# Nanobody substitutions against an ArnR1-like winged helix-turn-helix protein

The target is an ArnR1-like winged helix-turn-helix domain-containing protein: MVVKRRSRLEVIMDIMFLIQSKGGKVKPTHILYGANLSHGVLKENLDFLISKDFIRRIGDDKRIFYEITKEGLSQINEFRRIQKFKNAFGID

The starting nanobody, numbered sequentially along its chain: QVKLEESGGGLVQAGRSLRLSCAASEHLSNILIMGWFRQAPGKERESVAVIIPISDETSYADSVKGRFTISRDNAKKTLYLQMNSLKPEDTAVYYCAAVLRRGSDKPSWGQGTQVTVSS

Folding the sequences together gives this model.
Amino acid sequence: MVVKRRSRLEVIMDIMFLIQSKGGKVKPTHILYGANLSHGVLKENLDFLISKDFIRRIGDDKRIFYEITKEGLSQINEFRRIQKFKNAFGID
Amino acid sequence: QVKLEESGGGLVQAGRSLRLSCAASEHLSNILIMGWFRQAPGKERESVAVIIPISDETSYADSVKGRFTISRDNAKKTLYLQMNSLKPEDTAVYYCAAVLRRGSDKPSWGQGTQVTVSS
Repeated sequence: MVVKRRSRLEVIMDIMFLIQSKGGKVKPTHILYGANLSHGVLKENLDFLISKDFIRRIGDDKRIFYEITKEGLSQINEFRRIQKFKNAFGID
Repeated sequence: QVKLEESGGGLVQAGRSLRLSCAASEHLSNILIMGWFRQAPGKERESVAVIIPISDETSYADSVKGRFTISRDNAKKTLYLQMNSLKPEDTAVYYCAAVLRRGSDKPSWGQGTQVTVSS
């Protein structure tokens, strides 16, 4: 199998689309398996998304969820536009 | 809409280098996607190199990989294309294009700068 490592952008898009598809709030294990990530890659990208205010961590120590913010919803629209232009620009 | 101005083109011998510049009227943090395109006489315009400013992800056409490098200077609002090991096949008008993070999906285009590579 010719497997190209997903770019950081592609991983971020997969995570955010997954959360949106589940109603905007999801458990970490759902992201881990649904976006096909390792624990390390998951932590790195969740930390990044939180730092950008695209998602927020909610709940307590026993029940942790990640929720899309208003800024995150706006960013999803930008990701769709980026994908459109990457396809139209013909670089893949 | 963003205004784009290319510079740095010219006549150069094969095997040599040029650096193109694209000065933007907007901070690059306001740009969704930005890149370099080229059009040779009698051919369709093709993408050369693209950057996504928020992530610094870059992509290159196969014909220029390893020879061309896209980069930027945020303070100067400028995108660059370093073109090394130039070949006659690289002869074209080179254009800068950008799409803003907010607003229309129509790209803004520069006027183009001619690059001519002689053997």

All structures and outcomes here are computed predictions, with no experimental measurement behind them.

## S55T

Binder S55, in CDR2, has no consistent contact with the target. With threonine there, the modelled interaction gets stronger, and this candidate becomes the template. T55 grazes target R8, I12 and F48, while binder I54 gains contact with target F54 and binder E57 hydrogen-bonds to the target's L9 backbone. The added methyl group probably helps seat the loop against this partly hydrophobic surface.

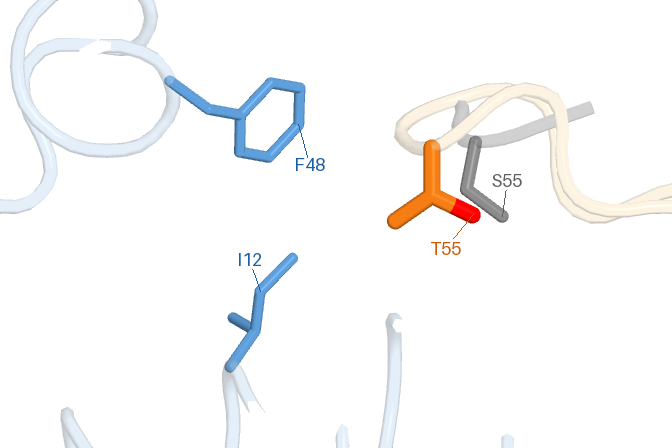
S55T beside target I12 and F48, with the old side chain in gray, the new one in orange and target residues in blue. Dashes in these pictures mark polar contacts in a single prediction; the discussion ignores those that don't recur across predictions.

## S104N

In CDR3, binder S104 hydrogen-bonds to target R81 through its backbone. Asparagine is predicted to be tolerated, without any gain, so the template stays. N104 makes the same bond, which needs no particular side chain.

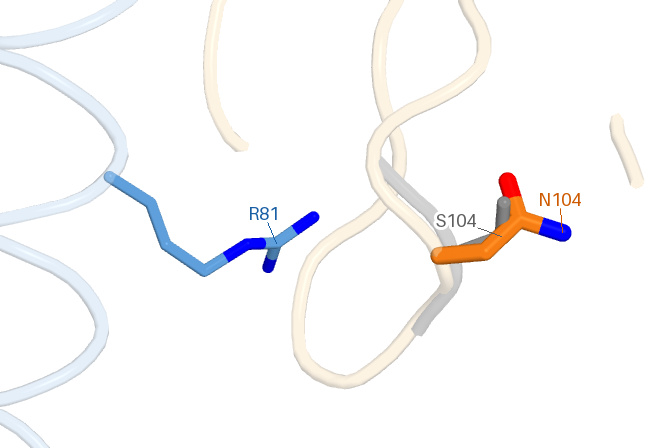
S104N with target R81.

## G103D

The neighboring binder G103 also offers its backbone to target R81. The aspartate candidate scores level with the template in the prediction and is set aside. D103 keeps the bond but adds no salt bridge, and the loop apparently does not need glycine's flexibility here.

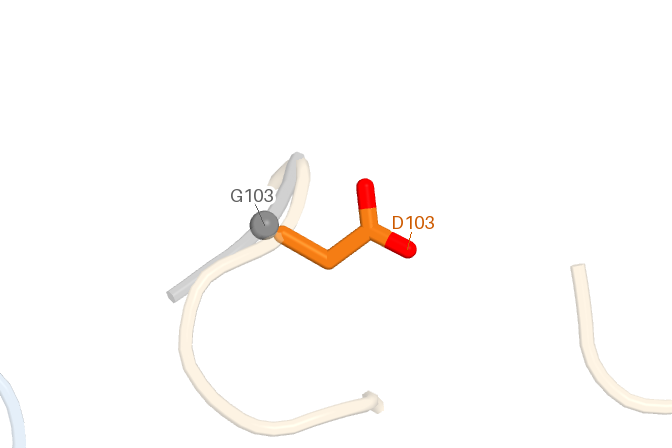
G103D, with no target residue near enough to be drawn.

## L32V + D105Y

Binder L32, in CDR1, lies against E78, R81, I82 and F85 on a target helix. Binder D105, in CDR3, forms salt bridges with target R81 and K84 and touches F85. The pair of substitutions is predicted to be damaging and is dropped. V32 reaches only E78 and I82, and Y105 simply rests against K84. Shorter hydrophobic reach and lost charge pairing could each be responsible.

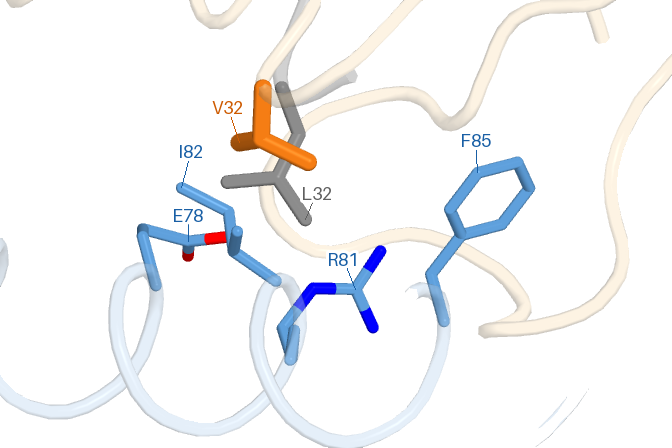
L32V with target E78, R81, I82 and F85.

## I52D + R101Q

In CDR2, binder I52 contacts target I82 and K86. In CDR3, binder R101 pairs with target E71 and hydrogen-bonds to Q75. This candidate is a far poorer predicted binder and is discarded. It cannot be placed reliably on the target, so there are no new contacts to interpret. Putting a carboxylate against hydrophobic I82 is a plausible cost, although the substitutions are not separated.

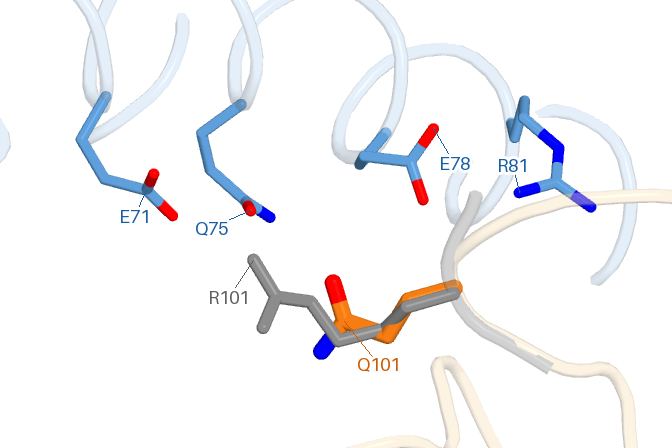
R101Q, laid onto the earlier design's pose, with target E71, Q75, E78 and R81.

## R101M

Here binder R101, the partner of target E71 and Q75, changes alone. Methionine leaves predicted binding about where it was, and the template is kept. M101 only brushes target Q75, E78 and R81. The arginine's salt bridge thus seems dispensable, which points suspicion toward I52D in the previous candidate without proving it.

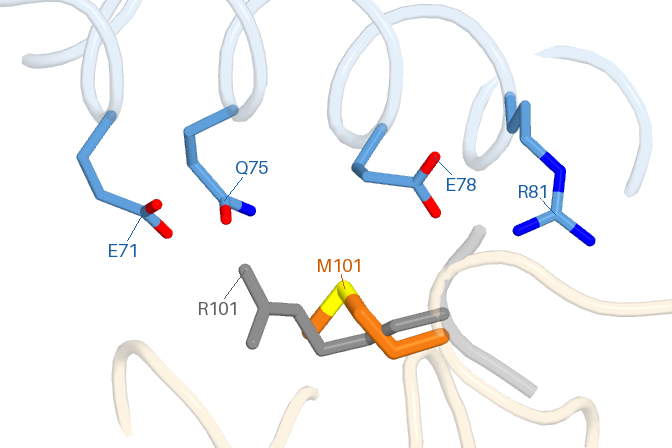
R101M with target E71, Q75, E78 and R81.

## E57N

Binder E57, in CDR2, hydrogen-bonds to the backbone of target L9 and forms a salt bridge with K86. The asparagine candidate is predicted to bind more weakly and is not adopted. N57 touches L9 but makes neither polar interaction. A neutral amide is probably a poorer partner than a carboxylate for this site near the start of a target helix, where backbone NH groups tend to be exposed.

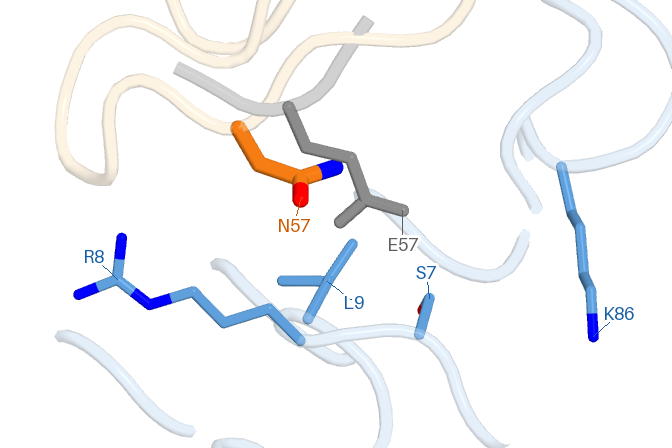
E57N with target S7, R8, L9 and K86.

## R102G

Binder R102, in CDR3, pairs with target E71, hydrogen-bonds to S74 and uses its backbone to bond with E78. Removing the side chain is predicted to be tolerated, with no benefit, and the template stands. G102 retains only the bond to E78. The lost polar contacts may be worth little because water competes for them, or because binder R101 can still serve E71.

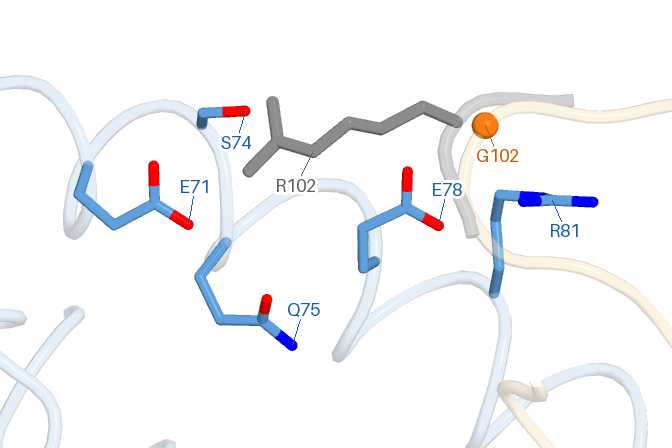
R102G with target E71, S74, Q75, E78 and R81.

## I33M

In CDR1, binder I33 sits against target F85 and F89. Methionine makes no appreciable difference to the modelled interaction and is not carried forward. M33 keeps F85 and exchanges F89 for I82 and K86, while binder I52 loses K86. This looks like an even trade of nonpolar contacts.

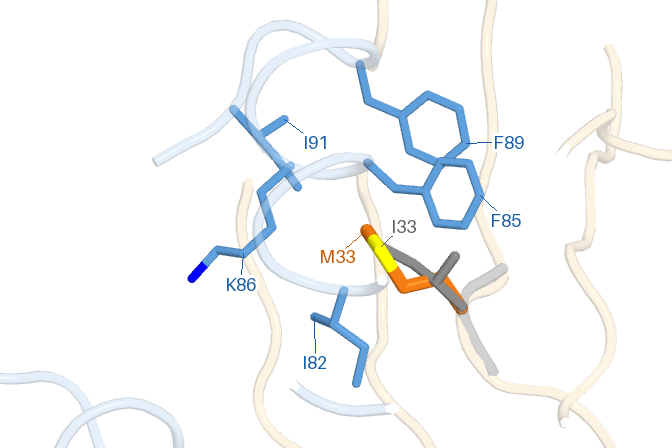
I33M with target I82, F85, K86, F89 and I91.

## L32Y + S59P

Binder L32 covers target E78, R81, I82 and F85, and binder S59, in CDR2, touches target I91. Together these substitutions are predicted to be severely damaging, so the template stays. Y32 hydrogen-bonds to R81 and keeps I82 but loses E78 and F85. P59 still touches I91, though binder framework residue S47 loses its hydrogen bond to the target's F89 backbone. Tyrosine may fit poorly, proline may distort its strand, or both.

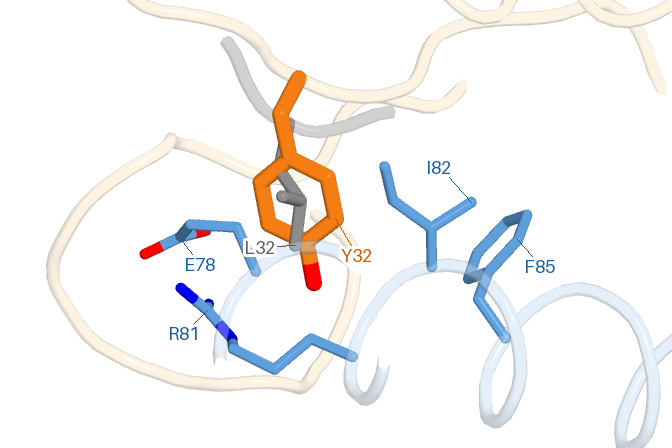
L32Y with target E78, R81, I82 and F85.

## I54L

Binder I54, in CDR2, contacts only the target's F54, a loop residue. The leucine candidate is a better predicted binder and takes over as the template. L54 reaches target F48, K52 and F79 as well as F54, and binder T55 settles against target R8. Leucine is the same size as isoleucine but branches farther from the backbone, which probably lets it fill this aromatic pocket more fully.

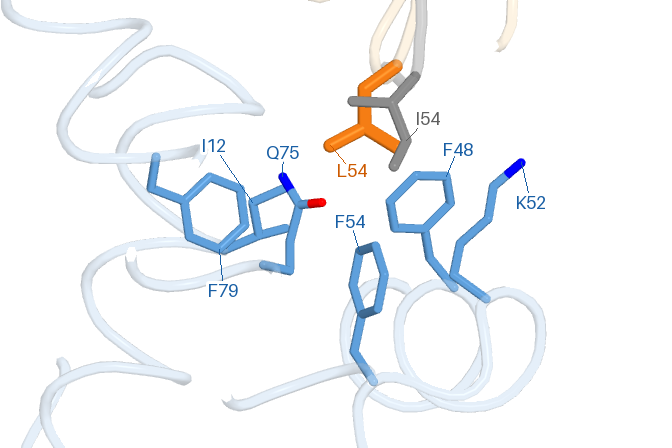
I54L with target I12, F48, K52, F54, Q75 and F79.

## L54F

Binder L54 now sits among target F48, K52, F54 and F79. With phenylalanine in its place, the modelled interaction gets much weaker, and leucine is retained. The new ring touches only target K52 and F54, and farther away, binder L32, I33 and S47 lose contacts with target F85 or F89. The ring is probably too large or rigid for the pocket and shifts the whole nanobody.

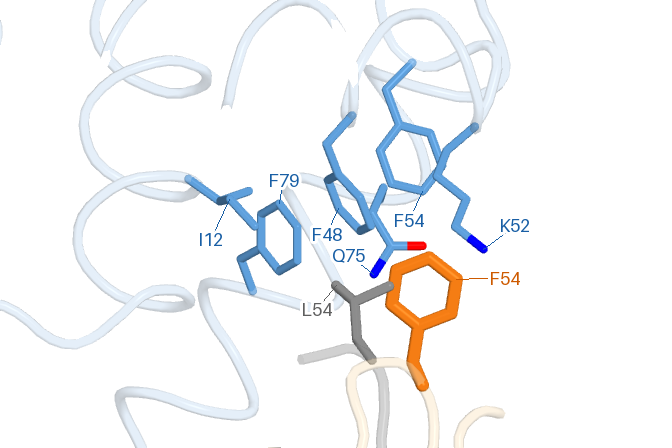
Binder L54F with target I12, F48, K52, F54, Q75 and F79.

## G103S

Binder G103 contributes its backbone hydrogen bond to target R81. Serine is predicted to be neutral, leaving the template unchanged. S103 preserves the bond, as aspartate did, consistent with a position that works through its main chain.

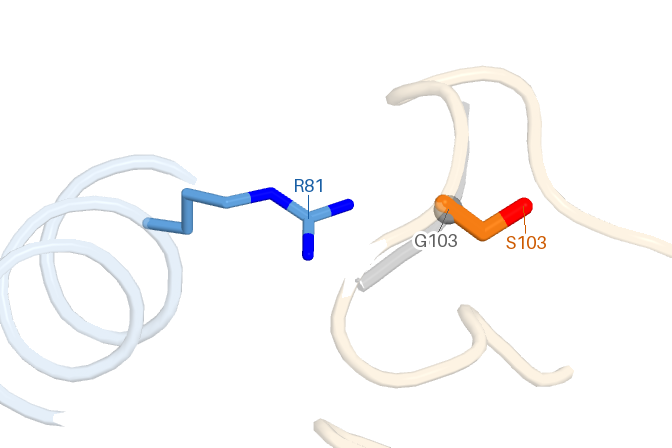
G103S with target R81.

## S104R

Binder S104 likewise meets target R81 through its backbone. The arginine candidate is predicted to bind about as tightly as the template and is not kept. R104 holds the same bond and finds no additional partner, suggesting that its side chain points toward solvent.

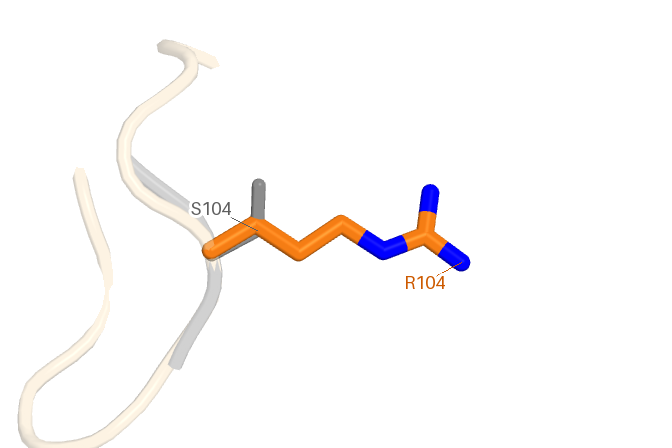
S104R, with no target residue close enough to be shown.

## L32Q + D105N

Binder L32 lies along target E78, R81, I82 and F85, while binder D105 pairs with R81 and K84 and touches F85. In the prediction, this candidate scores far below the template and is discarded. Q32 hydrogen-bonds to E78 and touches I82 but loses R81 and F85. N105 keeps F85 and a hydrogen bond to R81, without the salt bridges. Neutral amides seem to replace hydrophobic coverage and charge pairing poorly, though the share of each is unknown.

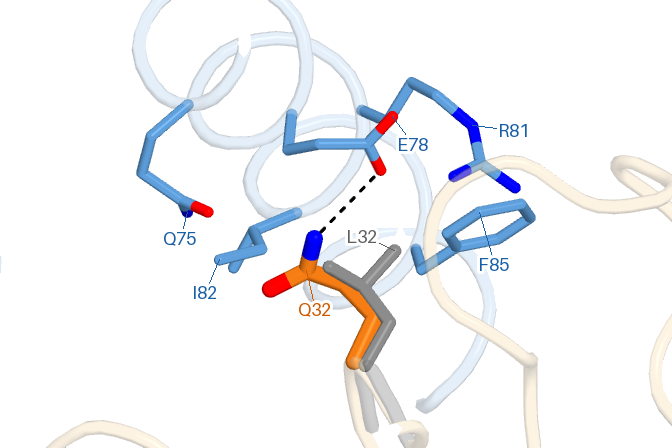
L32Q with target Q75, E78, R81, I82 and F85.

## R101S

Binder R101 makes its salt bridge to target E71 and its hydrogen bond to Q75. Serine is predicted to be tolerated but offers no advantage, so arginine stays. S101 makes only glancing contact with target E78 and R81, while binder R102 picks up the bond to Q75. As with methionine, the arginine side chain appears replaceable, perhaps helped here by its neighbor.

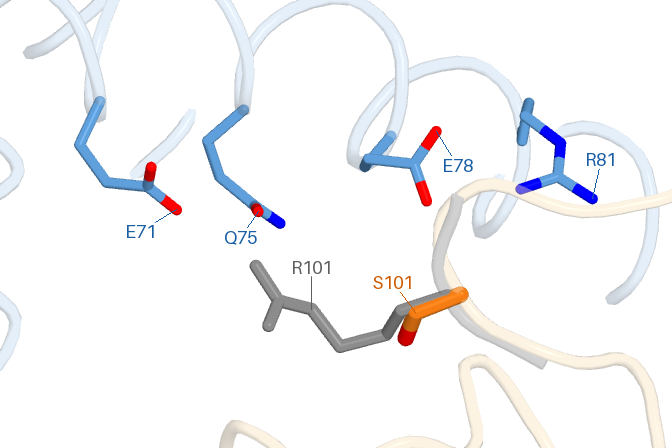
R101S with target E71, Q75, E78 and R81.

## E57D + S104D

In the current template, binder E57 hydrogen-bonds to target S7 and pairs with K86, and binder S104 bonds to target R81 through its backbone. The combination is predicted to be advantageous and becomes the template. D57 gives up K86, keeps S7, and both touches L9 and hydrogen-bonds to its backbone. D104 keeps the bond to R81.

The shorter carboxylate may fit the start of the target helix better. Since asparagine was unfavorable at 57, charge seems to matter there even without the K86 salt bridge. D104 could also help by adding negative charge near R81, and neither substitution is tested alone.

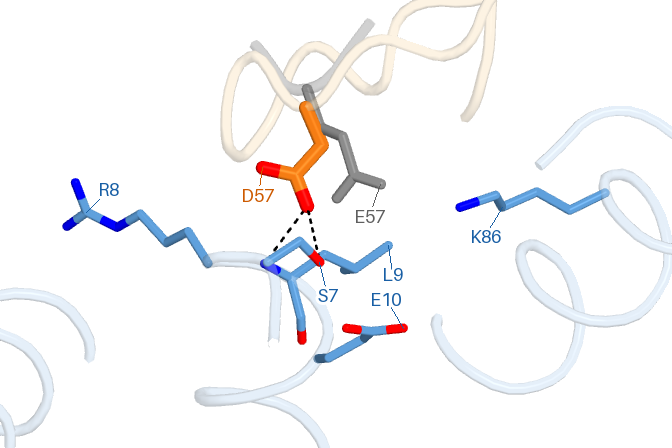
E57D with target S7, R8, L9, E10 and K86.

## What this target wants from a binder

The best design carries I54L, S55T, E57D and S104D, and is predicted to bind far more tightly than the starting nanobody: QVKLEESGGGLVQAGRSLRLSCAASEHLSNILIMGWFRQAPGKERESVAVIIPLTDDTSYADSVKGRFTISRDNAKKTLYLQMNSLKPEDTAVYYCAAVLRRGDDKPSWGQGTQVTVSS

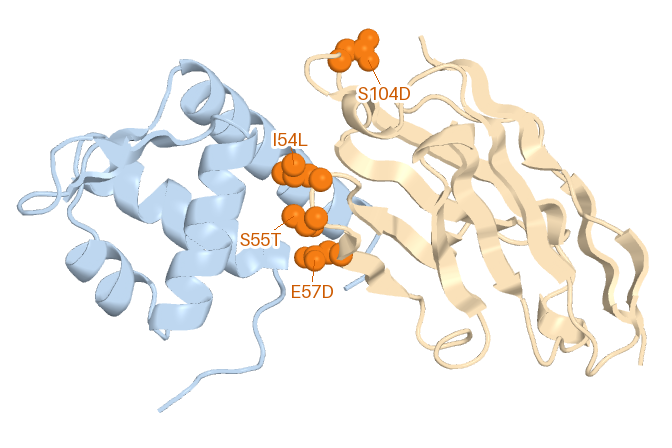
The final complex, with the target in pale blue, the binder in pale orange and side chains that differ from the start as orange spheres.

The predictions favor a closely fitted CDR2. Binder position 54 does best with leucine in the pocket of target F48, K52, F54 and F79. Threonine suits position 55, beside target R8 and L9, and an acidic side chain suits position 57, facing target S7 and the L9 backbone.

They also favor keeping nonpolar cover over target I82, F85, F89 and I91. Binder L32, I33, V50, I52 and V99 supply it, along with framework F37 and S47, and methionine is an acceptable alternative at 33. Binder D105 complements target R81 and K84. The case for L32, I52 and D105 is less direct, because each is changed only alongside another residue.

Binder positions 101 to 104 accept varied side chains, and much of this CDR3 stretch grips target E78 and R81 through its backbone. The predictions argue against phenylalanine at 54 and a neutral amide at 57. More tentatively, they disfavor replacing L32, putting a charge at 52, introducing proline at 59 or removing the charge at 105.